# Side-chain choices in a nanobody against a cytidylyltransferase

The target is a phosphocholine cytidylyltransferase family protein from Aestuariivirga.

Target sequence: MAAGRGVRMGPRGQSIPKGFIEVGGRTLVSRSLSLLAAAGIRDVTIVTGHLAENYAGLAPVPGLAVATLHNPLFAEKGSFESLRVGLGAMGGPFLLLESDIIYEPRALATVLESGHDSVILTSGPTGAGDEVYVWADDHHGVARFRGMSKQRTTHPDAPFGELVGISKISAALAHSLSIHADEAKPDSDYESAVVRAAGDTRIACLRVDDLLWGEIDDEAMLARVEAHLWPRLVALG

Starting nanobody, numbered sequentially along its chain: QLQLVESGGGLVQAGGSMRLSCAASRNIAYGAVGWHRQAPGKQRELVAKIFLRLTFYADSVKGRFTISRDNTKNTVYLQMNSLKVEDTAVYYCAALPIVEDREYWGQGTQVTVSS

All structures and binding outcomes here are computational predictions, and none comes from an experiment.

## CDR2 and the target backbone at A37 and A38

With K49L in place, the binder is predicted to fall far short of the starting design. In CDR2, K49 hydrogen bonds to the backbone of target A37 and A38 and rests against A38. The mutant cannot be placed on the target with confidence. A lysine's amino group can donate hydrogen bonds to backbone carbonyls and a leucine side chain cannot, which probably accounts for the loss. The starting design remains the template, meaning the best design so far, on which each new mutant is built.

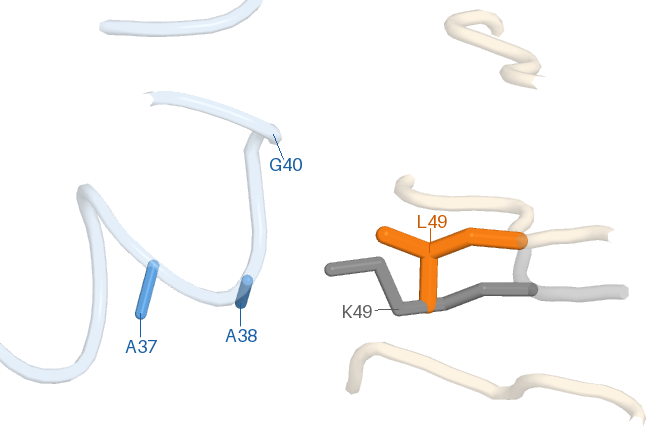
K49L beside target A37, A38 and G40, with the old side chain in gray, the new one in orange and target residues in blue. Only one of the repeated predictions is pictured each time, with dashes for its possible hydrogen bonds; the description keeps to bonds found in a majority of the models.

## CDR1 around target L236

Y30I, when placed in the template, is predicted to be unfavorable to binding. The binder's Y30 lies against target P105, R106 and L236, bridging two stretches of the target chain, while the isoleucine mutant has no reliable bound structure. A shorter, branched side chain may be unable to cover the surface that the flat ring spans. Y30 stays.

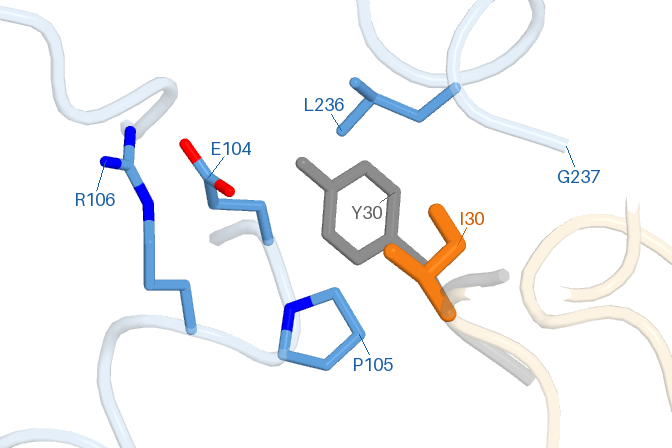
Y30I with target E104, P105, R106, L236 and G237.

The N27D mutant is classed as affinity-neutral in the predictions. The binder's N27 donates a hydrogen bond to the backbone of target L236, whereas aspartate makes no lasting contact. Elsewhere, binder Y30 loses its packing on target P105, and binder I98 gains contact with target G237. The hydrogen bond from position 27 therefore seems dispensable. The mutation is not carried forward.

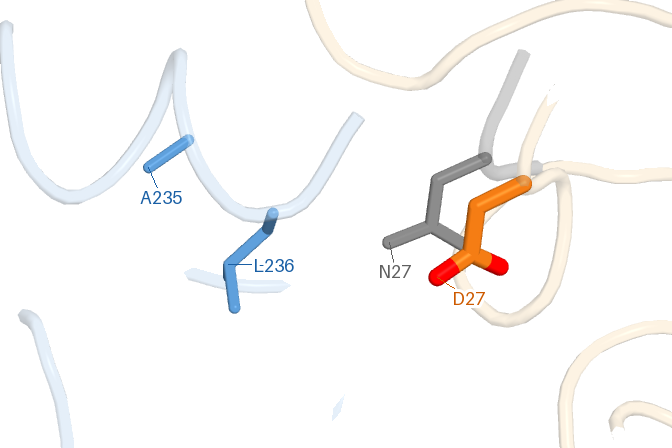
N27D near target A235 and L236.

## CDR3 between target R26 and the C-terminal helix

If the binder is given V99F, it is expected to bind about as well as before. V99 touches target W230 and V234; phenylalanine keeps W230 and trades V234 for R31 and L233. The neighboring binder residue I98 picks up target L35, but its backbone hydrogen bonds to target R26 and R31 disappear, as does the one from binder E100 to target R26. New packing and lost hydrogen bonds may cancel out. The template keeps V99.

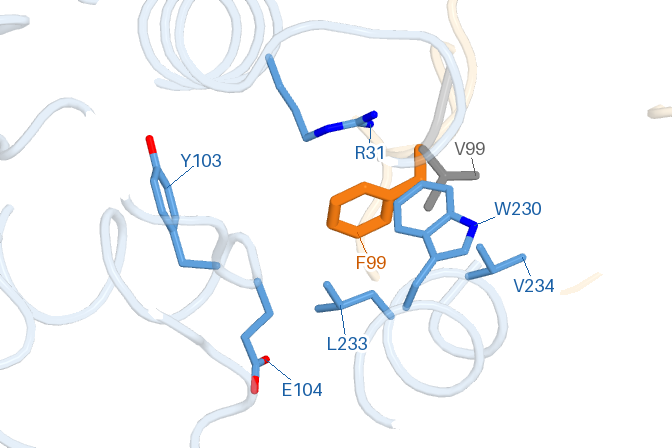
V99F among target R31, W230, L233 and V234.

With E100Y in place, the binder is modelled to underperform the template. E100 uses its backbone to hydrogen bond with target R26, and the mutant yields no trustworthy pose. Since tyrosine offers the same backbone, this contact does not explain the result. Losing a negative charge near the target's arginines is one possibility, and added bulk is another. E100 is retained.

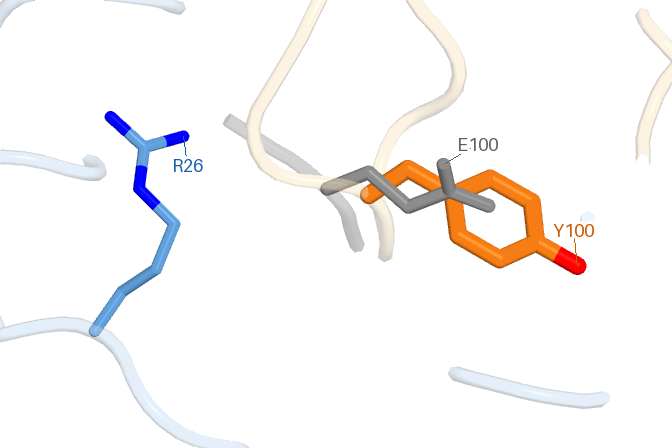
E100Y beside target R26.

The calculations suggest that I98F, placed in the template, is favorable to binding. I98 packs against target P105 and L236, while its backbone hydrogen bonds to target R26, R31 and G237. Phenylalanine gives up those bonds and settles against target L35, P105 and L233. Covering this nonpolar patch with a ring may repay their loss, although that need not mean the position requires a hydrophobic residue. I98F enters the template.

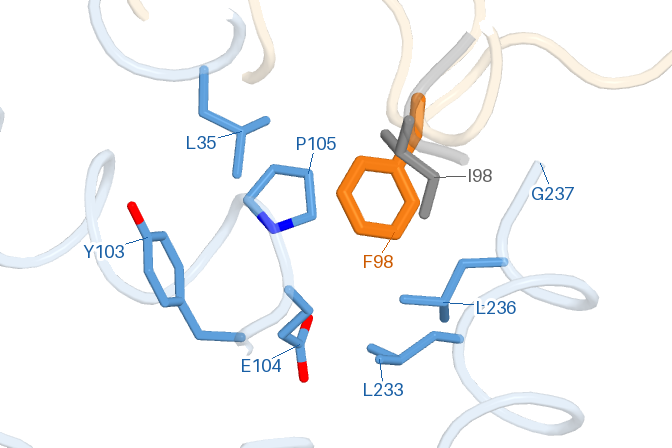
I98F with target L35, P105, L233, L236 and G237.

## CDR2 and CDR3 around target L35 and P105

The F51G mutant is predicted to be strongly affinity-reducing. In CDR2, F51 covers target A38, A39 and P105, whose small nonpolar side chains let an aromatic ring come close. With glycine, no dependable complex emerges. Removing the side chain probably leaves a gap in the interface and may also loosen the CDR2 backbone. F51 stays.

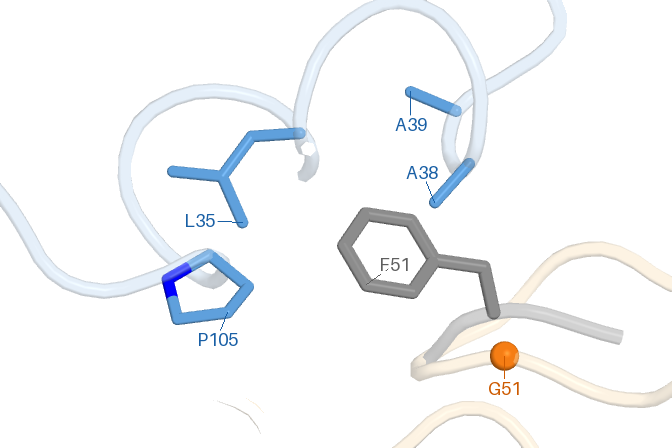
F51G facing target L35, A38, A39 and P105.

Given F98N, the binder is expected to bind the target better. The ring's contacts with target L35, P105 and L233 give way to asparagine resting on target G237. The rest of CDR3 also changes partners: V99 leaves target W230 and V234 for R31 and S34, and its backbone gains a hydrogen bond to target R26, which binder D101 no longer touches.

The asparagine's own contact hardly explains the improvement, so the benefit may lie in how the whole loop sits. A position that has improved once can still do better with very different chemistry. The template now carries N98.

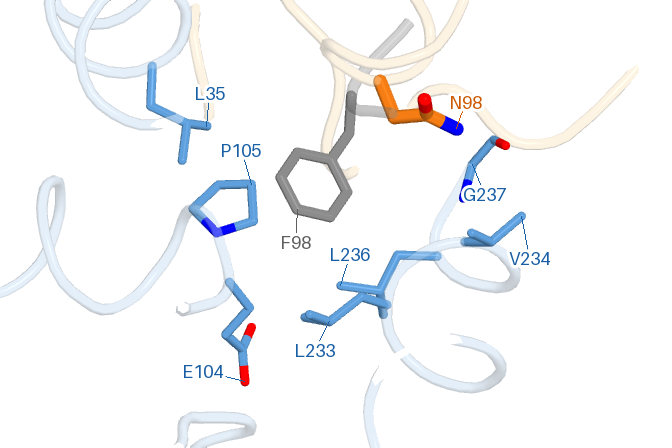
F98N with target L35, P105, L233, V234 and G237.

## The charged side chains of CDR2

With K49F in place, the binder is predicted to underperform the template by a wide margin. K49 still hydrogen bonds to the backbone of target A37 and A38, and the mutant's position on the target is uncertain. Both an aliphatic and an aromatic replacement fare badly, which suggests that nonpolar bulk cannot stand in for the lysine's hydrogen-bonding tip. K49 is kept.

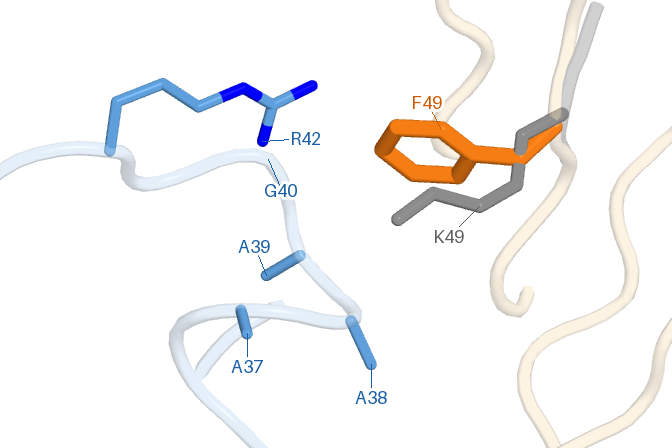
K49F near target A37, A38, A39, G40 and R42.

R53Y, when placed in the template, seems inconsequential for predicted binding. R53 lies against target E113 and forms a salt bridge with it. Tyrosine keeps the packing, adds target A109, and hydrogen bonds to both the backbone and side chain of target T110. These contacts plausibly make up for the salt bridge without surpassing it. The template retains R53.

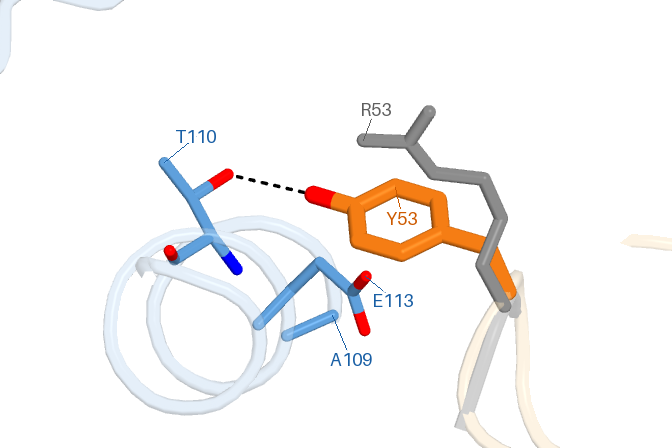
R53Y alongside target A109, T110 and E113.

## CDR1 and CDR3 at the target's C-terminus

The mutant combining R26L, Y30S and E100D is classed as sharply affinity-reducing in the predictions. In the template, the binder's own R26, in CDR1, only grazes target G237, while binder Y30 covers target P105, R106 and L236. Binder E100 now lies against target R31 and W230 and forms a salt bridge with R31.

The mutant has no credible pose to compare. Serine lacks the tyrosine's ring, and aspartate keeps the glutamate's charge but shortens its reach. The earlier Y30I result makes Y30S a suspect, but the three effects cannot be separated. None of these mutations is kept.

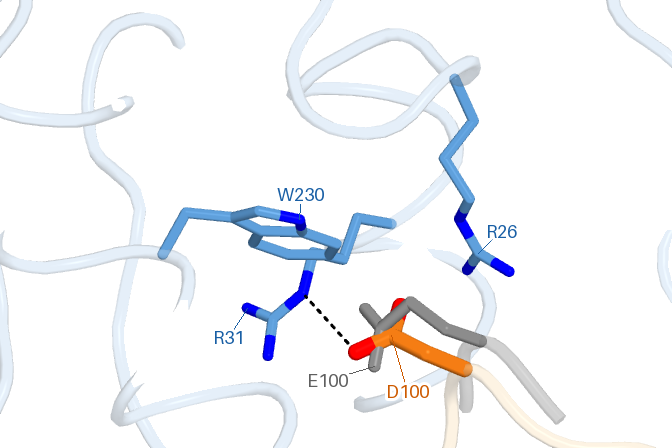
E100D with target R26, R31 and W230.

If the binder is given N27H, it is predicted to bind better. N27 now only brushes target L236 and G237, and histidine touches these and A235 just as lightly. The clearer changes lie elsewhere. Binder G31 gains a backbone-to-backbone hydrogen bond with target G237, and binder N98 bonds to target R31 through both backbone and side chain, while binder V99 leaves target R31 and S34. Histidine may help indirectly, seating the loops in a way that aspartate did not in the earlier template. N27H is carried forward.

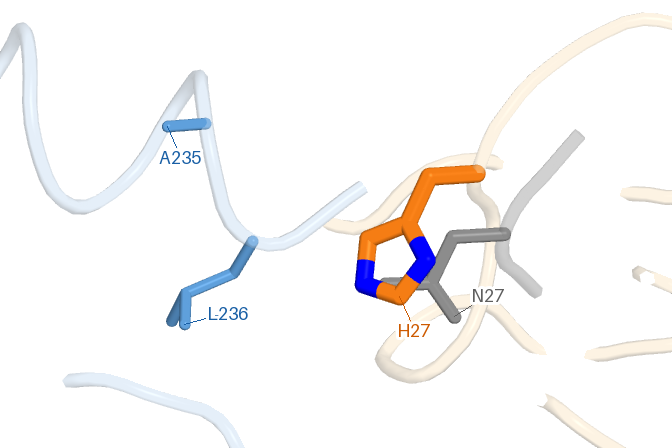
N27H next to target A235 and L236.

With N98F in place, the binder is computed to fall far behind the template. N98 now hydrogen bonds to target R31 and to the backbone of target L233 and G237, and it also touches P105. Phenylalanine returns to target L35, P105 and L233, but of those hydrogen bonds it keeps only the backbone link to G237. Binder G31 loses its own bond to G237, and binder Y30 and L52 both lose target R106.

As in the earlier swap, asparagine comes out ahead of phenylalanine. Here the likely reason is that its amide can both donate and accept hydrogen bonds, tying together groups that the ring cannot. N98 stays.

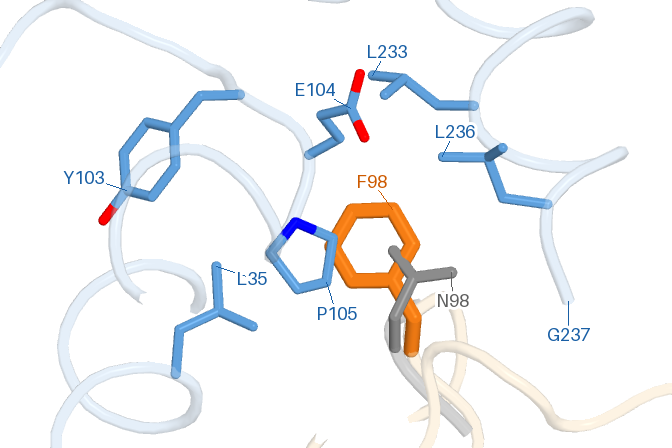
N98F among target L35, P105, L233, L236 and G237.

## The loops facing target G237, P105 and R26

Placed together in the template, G31A, L52V and D101Y are predicted to be favorable to binding. In CDR1, alanine at 31 loses the glycine's backbone hydrogen bond and only skims target G237. In CDR2, valine at 52 keeps the leucine's contacts with target P105 and A109 but no longer reaches R106. In CDR3, tyrosine at 101 rests on target R26, as the aspartate did. Meanwhile, binder F51 gains target L35 and binder L54 loses target A39.

A tyrosine ring can offer an arginine a broad face, and alanine can stiffen a loop. However, the contacts show no clear cause, and no single mutation can take the credit. All three are kept.

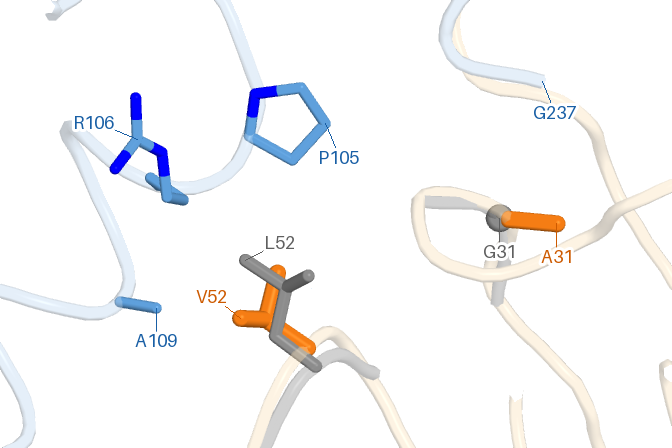
L52V and G31A with target P105, R106, A109 and G237.

## The whole interface

This mutant is the best design overall. It differs from the start by N27H, G31A, L52V, I98N and D101Y, and it is predicted to bind far better, with a confidently modelled interface.

Final sequence: QLQLVESGGGLVQAGGSMRLSCAASRHIAYAAVGWHRQAPGKQRELVAKIFVRLTFYADSVKGRFTISRDNTKNTVYLQMNSLKVEDTAVYYCAALPNVEYREYWGQGTQVTVSS

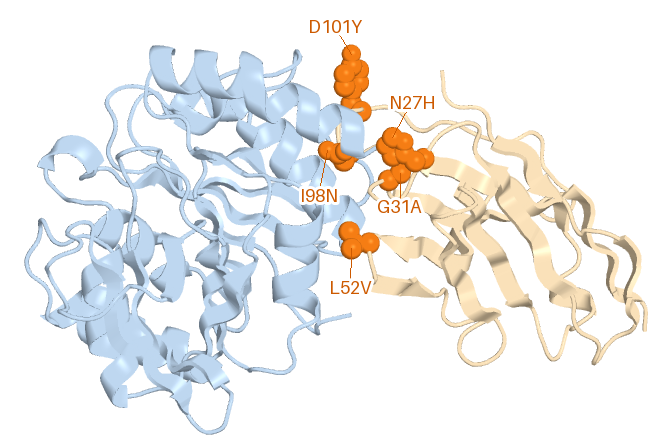
The final complex, with the target in pale blue, the binder in pale orange and the side chains that differ from the start as orange spheres.

The predictions favor a binder built around four side chains. Lysine at 49 bonds to the target backbone at A37 and A38. Aromatic rings at 51 and 30 both meet target P105, with F51 also covering L35, A38 and A39, and Y30 reaching R106 and L236. Asparagine at 98 links target R31 to the backbone of L233 and G237.

Around these, binder V52, L54, F56 and V99 supply nonpolar packing, although L54 and F56 are untested by mutation. Histidine is favored at 27 despite its light contact, and A31, V52 and Y101 are supported only as a set. There appears to be some freedom at 53, which accepts arginine or tyrosine, and at 99, where phenylalanine matches valine in the starting design.

The predictions argue against nonpolar replacements for K49, removing the ring at 30 or 51, putting tyrosine in place of E100, and trading the hydrogen bonds of N98 for aromatic bulk.